The starting design is a 76-residue minibinder against a CDGSH-type iron-binding zinc finger domain protein from Cnidaria.

Target: MKVFHYCDATVIAAKEPFQVELVEGKKYSWCKCGLSKKQPFCDGRHKVTQIKPVRFVAEVTSSEIFLCGCKQTGSPPFCDGTHATEKVQCANL

Starting design: GPPLRITVDLPVRSRGRWYFPIRINGRRLSFGIPASKLKKRYPIRFRFRKRRITVILRRRRGIPELERVIAEPLNQ

Computed backbone of the complex, before any changes:
Amino acid sequence: MKVFHYCDATVIAAKEPFQVELVEGKKYSWCKCGLSKKQPFCDGRHKVTQIKPVRFVAEVTSSEIFLCGCKQTGSPPFCDGTHATEKVQCANL
Amino acid sequence: GPPLRITVDLPVRSRGRWYFPIRINGRRLSFGIPASKLKKRYPIRFRFRKRRITVILRRRRGIPELERVIAEPLNQ
């Protein structure tokens, strides 16, 4: 019997990115640690970890922006498609 | 400020949605549309520095790609 592929999921908050509205010039804090109860944004829970949120100033105004939910993106805080990998999709949430 | 430069990197499809990495003056953003809404053309609209930007994507052989960028002033 073949062993099923195991996903070593660490701090993954969601298997899909979060659609958000951003307003140009406004400051946001993206949750990197995955523990926030207000995903995708920081709510202070990162303080129990060594992982800091990613602060940024929005460059555009749009309601069709997607921020990473799996926390594995190579372009934080924005989705780069990493959530579609087998590792993320097989994770237990 | 620098001239407006917009490029669209290779999109990713996942769970019925296309995700588009769009670079605006070197900064990456991510936009998404339901795959069912991407027919021949689909506009992505956003505001940037008092302009309305429309990025028109064209579906070619099942894959969306950048066709045109239109920048218009927000005010008249």
């Amino acid at each position: 019997m073949k062993v099923f592929h195991y996903c070593d999921a660490t701090v993954i908050a969601a298997k899909e990115p979060f659609q958000v509205e951003l307003v140009e010039g406004k400051k946001y804090s993206w949750c990197k640690c995955g523990l926030s109860k207000k995903q995708p944004f920081c709510d202070g829970r990162h303080k129990v970890t060594q992982i800091k949120p990613v602060r940024f100033v929005a460059e555009v105004t749009s309601s069709e922006i997607f921020l990473c939910g799996c926390k594995q993106t190579g372009s934080p805080p924005f989705c780069d498609g990493t959530h579609a990998t087998e590792k993320v999709q097989c994770a237990n949430l | 400020g620098p001239p407006l430069r917009i490029t669209v990197d290779l999109p990713v499809r996942s769970r019925g949605r296309w995700y588009f990495p769009i670079r605006i003056n070197g900064r990456r953003l991510s936009f998404g549309i339901p795959a069912s809404k991407l027919k021949k053309r689909y506009p992505i609209r956003f505001r940037f520095r008092k302009r309305r930007i429309t990025v028109i994507l064209r579906r070619r052989r099942g894959i969306p790609e950048l066709e045109r960028v239109i920048a218009e002033p927000l005010n008249q």

All structures and outcomes here are computed predictions, untested by experiment. The binder lies against the target through its strands, with S30 and R47 forming backbone hydrogen bonds to target F66 and T61, respectively. Binder L29, F46 and F48 gather on target V60, while binder F31 covers target E64 and I65. Binder Y19 sits among target P17, F66, C79 and H83, and binder R15 and R27 form salt bridges to target E16 and E59.

## Mutant 1

The interface after F31Y and R45Y is predicted to be far less stable. Binder F31 rests on target E64 and I65, whereas binder R45 only grazes target S62. The mutant cannot be placed reliably. A hydroxyl may be poorly accommodated near nonpolar target I65, but neither replacement is tested alone.

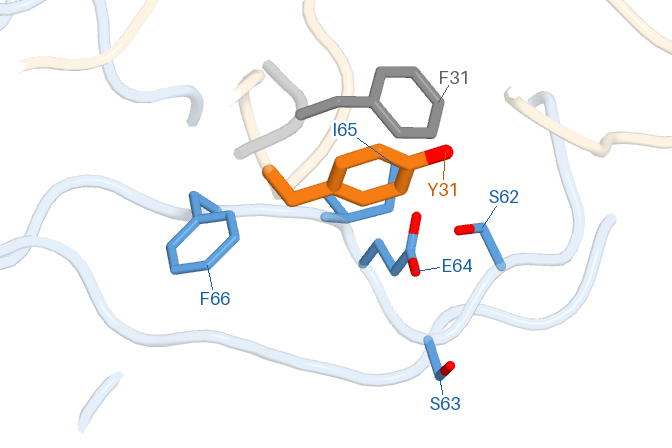
F31Y laid onto the earlier pose, with the old side chain gray, the new one orange and target S62 to F66 blue. Here and below, any dashes link polar atoms that lie close in one sampled model; some don't hold up in repeat predictions, and the text doesn't count them.

## Mutant 2

After R28L and R47T, predicted affinity is higher, and this becomes the working design. Binder L28 gives up arginine's hydrogen bond to target S75 and lightly touches target S75 and F78. Binder T47 keeps the backbone bond to target T61. Contacts alone do not explain the gain, although threonine generally suits strands.

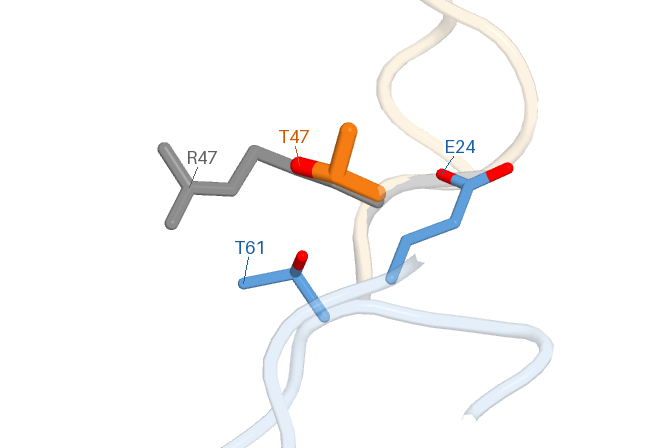
R47T beside target E24 and T61.

## Mutant 3

Following P21N, S30A and L38F, the binder is expected to bind more tightly, and all three are carried forward. Unlike the proline, binder N21 hydrogen-bonds to the backbone of target C79. Binder A30 loses serine's bond to that residue but keeps its strand pairing and nestles against target F66, F78 and C79. Binder F38, in a loop, has no lasting contact. The new arrangement may outweigh hydrogen bonds lost from binder S14 and G32 to target H83 and E64.

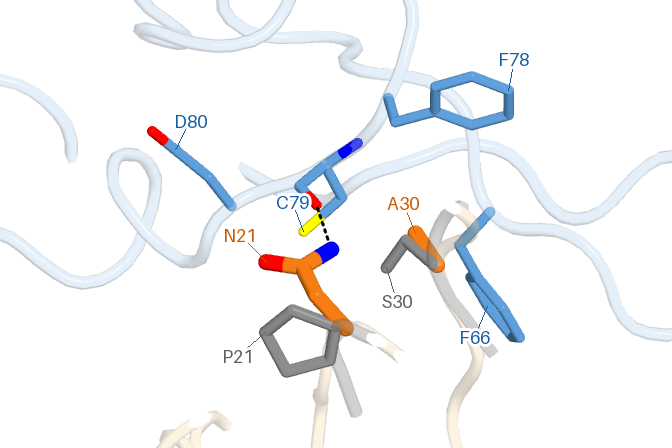
S30A and P21N with target F66, F78, C79 and D80.

## Mutant 4

The modelled interface after F46E and F48Y is far less stable. Both phenylalanines lie on one binder strand and press against target V60, and the mutant has no dependable pose. Adding a charge and a hydroxyl probably spoils this nonpolar patch.

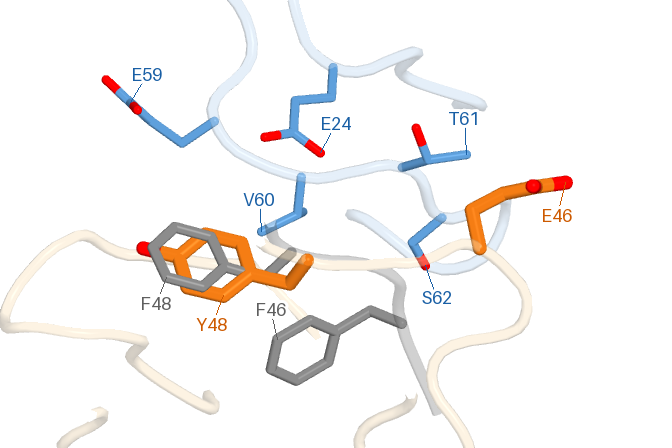
F46E and F48Y laid onto the earlier pose, near target E59, V60 and T61.

## Mutant 5

After F20L and E72R, computed affinity is higher, and both join the working design. Neither strand position contacts the target steadily, before or after. Binder L28 and A30 lose their packing against target S75 and F66, respectively. The contacts leave the gain unexplained, and it may arise within the binder's own fold.

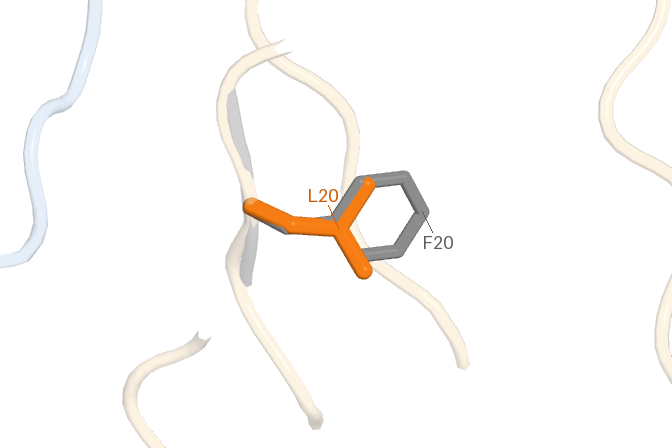
F20L, with no target residue near enough to draw.

## Mutant 6

Following R13I and A30S, the binder is expected to bind less tightly. Either residue at binder position 13 merely brushes target A84. Binder S30 regains its hydrogen bond to target C79 and binder Y19 gains one to target E16, while binder V12 leaves target G81. Added hydrogen bonds need not improve a design, since polar groups must shed water to form them.

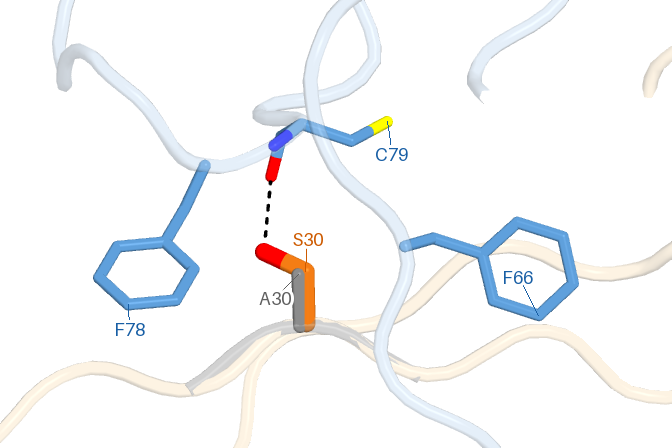
A30S against target F66, F78 and C79.

## Mutant 7

The interface after A30S and A35K is predicted to be less stable. Binder loop position 35 has no steady contact either way. Binder S30 bonds to target C79 but stops touching target F78, and binder N21 loses its own bond to target C79. The serine may compete with the asparagine here, although they coexist in mutant 6.

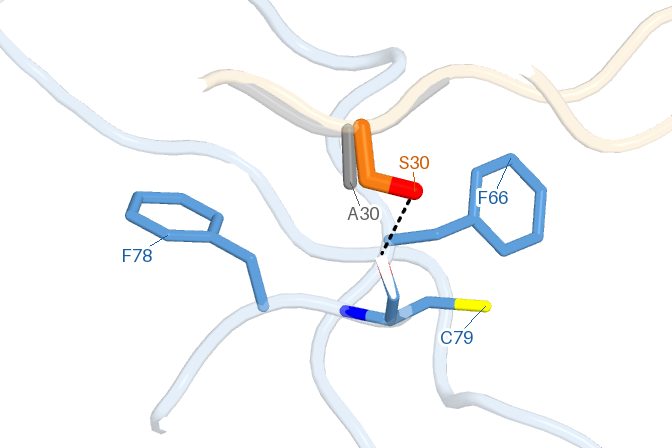
A30S with target F66, F78 and C79.

## Mutant 8

After L28I, G32T and V69I, predicted affinity is far lower. In the working design, L28 rests on target F78, G32 skims target E64 and F66, and V69 has no steady contact. No reliable pose emerges for the mutant. Side chains branching close to the backbone might crowd the strand carrying positions 28 and 32, but the cause is unresolved.

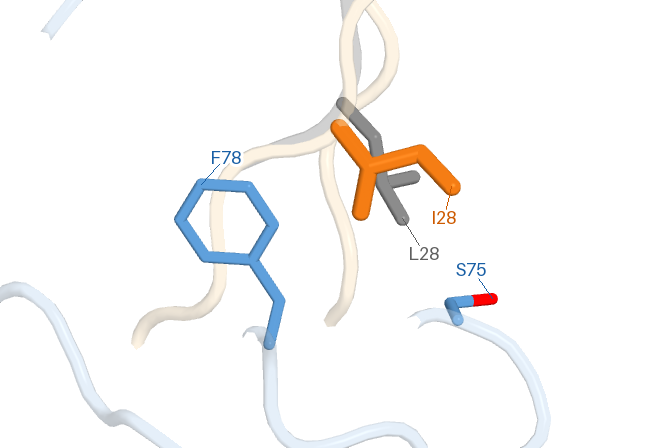
L28I beside target S75 and F78.

## Mutant 9

Following R15I, F46S and T47S, the binder is expected to bind far less tightly. Beforehand, binder R15 engages target E16 and Q89, binder F46 covers target V60, and binder T47 pairs with target T61. The mutant's placement is uncertain. Loss of the ring at position 46 is a plausible cause, consistent with mutant 4.

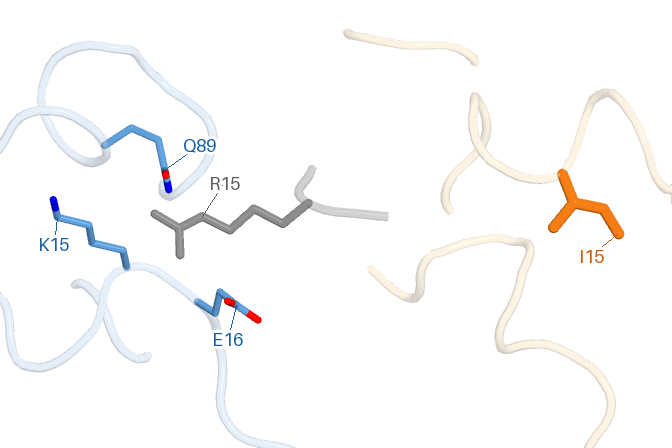
R15I laid onto the earlier pose, near target K15, E16 and Q89.

## Mutant 10

The modelled interface after L29H, F31I and F46K is far less stable. The binder adopts a different pose. Its H29 still touches target V60, but its K46 leaves that valine and hydrogen-bonds to target S62. Binder I31 pairs with the backbone of target E64 and F66 and contacts target I65 and F78. These new bonds apparently cannot make up for disrupting the hydrophobic cluster.

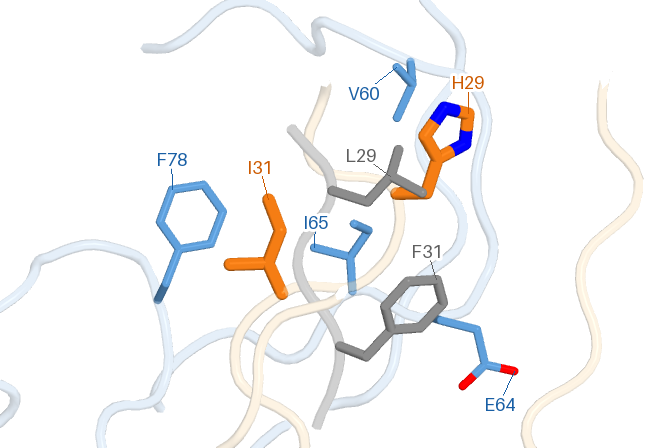
F31I and L29H, with the old binder laid onto the new pose, near target V60, E64, I65 and F78.

## Mutant 11

After A30S and T47R, computed affinity is lower. Both restore starting residues, with binder S30 bonding to target C79 and binder R47 again lying against target T61. Meanwhile, binder N21 loses its bond to target C79 and binder V12 loses contact with target G81, which may offset what is regained.

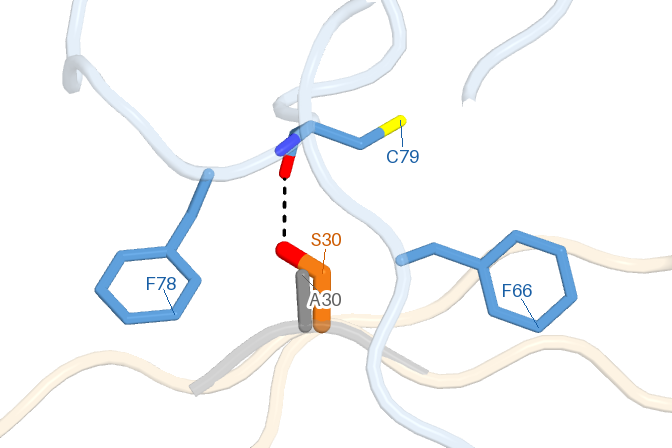
A30S next to target F66, F78 and C79.

## Mutant 12

Following R15K and G32L, the binder is expected to bind less tightly. Binder K15 keeps the hydrogen bond to target Q89 but loses the salt bridge to target E16, which binder R17 takes over. Binder L32 now lies on target F66, while binder Y19 loses contact with that ring. The leucine may displace a more useful contact, though its effect is not isolated.

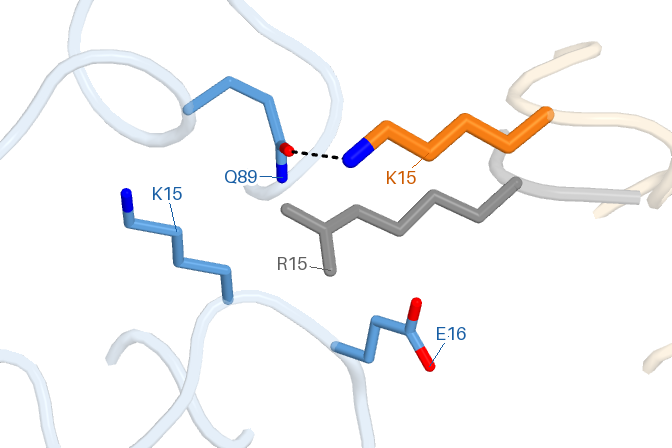
R15K with target K15, E16 and Q89.

## Mutant 13

The interface after R15V, R27E and R45K is predicted to be about as stable as before, and the working design is unchanged. The salt bridges to target E16 and E59 disappear, though binder V15 and E27 still touch those residues, the latter despite like charge. Binder K45 grazes target S62 as arginine does. New hydrogen bonds from binder S14 and Y19, and relief of repulsion with target K15, may compensate.

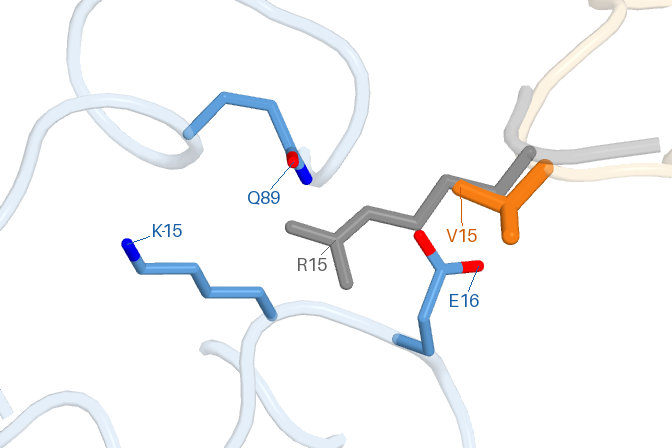
R15V beside target K15, E16 and Q89.

## Mutant 14

After Y19R, N21D and L28F, predicted affinity is far lower. No trustworthy pose is found, so only the old contacts offer clues. Arginine removes the binder ring seated among target P17, F66, C79 and H83. Aspartate lacks the amide that may donate the bond to target C79, and phenylalanine adds bulk beside target F78. Any of these could contribute.

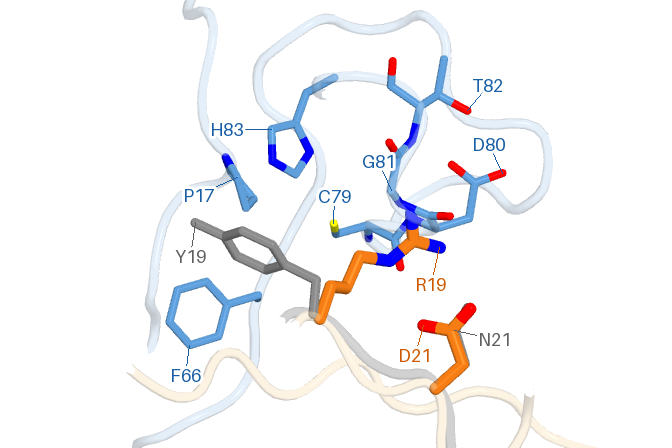
Y19R and N21D laid onto the earlier pose, near target P17, F66, C79 and H83.

## Mutant 15

Following S14Y and L28Y, the binder is expected to bind less tightly. Where serine touches only target A84, binder Y14 also reaches target E16, H83 and Q89. Binder Y28 keeps contact with target F78 and adds target S75. However, binder R15 loses its packing against target E16 and its bond to target Q89, suggesting that the added bulk disturbs a neighbor.

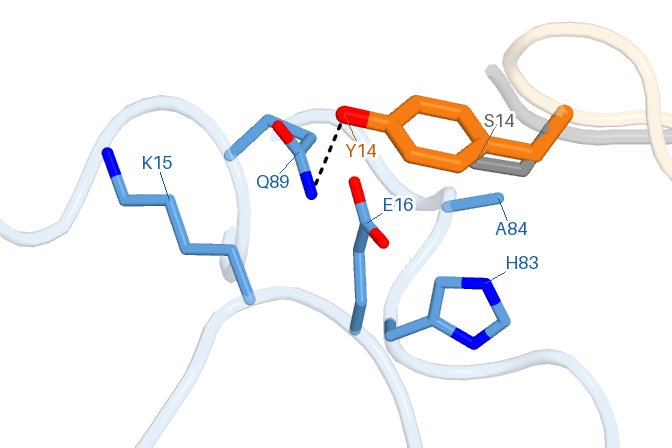
S14Y among target E16, H83, A84 and Q89.

## Mutant 16

The modelled interface after L28R and A30S is less stable. These binder residues recover their original hydrogen bonds to target S75 and C79, but binder V12 comes away from target G81. Both still touch target F78, whose ring may be better matched by leucine and alanine.

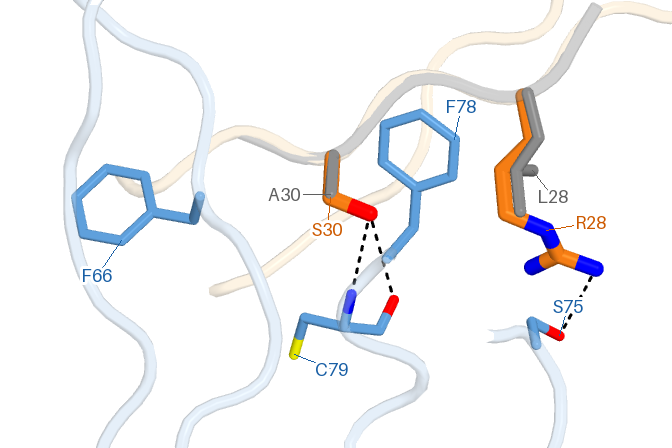
A30S and L28R with target F66, S75, F78 and C79.

## The final design

The best design overall is mutant 5, which carries F20L, P21N, R28L, S30A, L38F, R47T and E72R. It has a confidently modelled interface and is predicted to bind far better than the starting design.

Final design: GPPLRITVDLPVRSRGRWYLNIRINGRLLAFGIPASKFKKRYPIRFTFRKRRITVILRRRRGIPELERVIARPLNQ

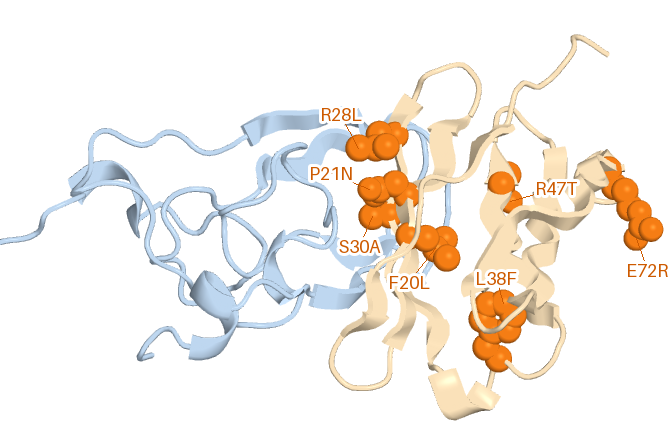
The final complex, with the target pale blue, the binder pale orange and side chains that differ from the start as orange spheres.

The predictions favor a binder that pairs its backbone with target F66 and T61, through positions 30 and 47, and surrounds those bonds with nonpolar packing. That means L29, F46 and F48 against target V60, F31 against target I65, and leucine at 28 against target F78. They also favor aromatic Y19 and neutral, polar N21 beside target C79, along with glycine at 32 and threonine at 47. Alanine appears preferable at 30, since every mutant restoring serine fares worse. The salt bridges from binder positions 15 and 27 seem replaceable.

The predictions argue against polar or charged residues in the cluster around target V60, charges at binder positions 19 and 21, and extra bulk at 14, 28 or 32. Because every mutant combines replacements, each of these single-position preferences remains an inference.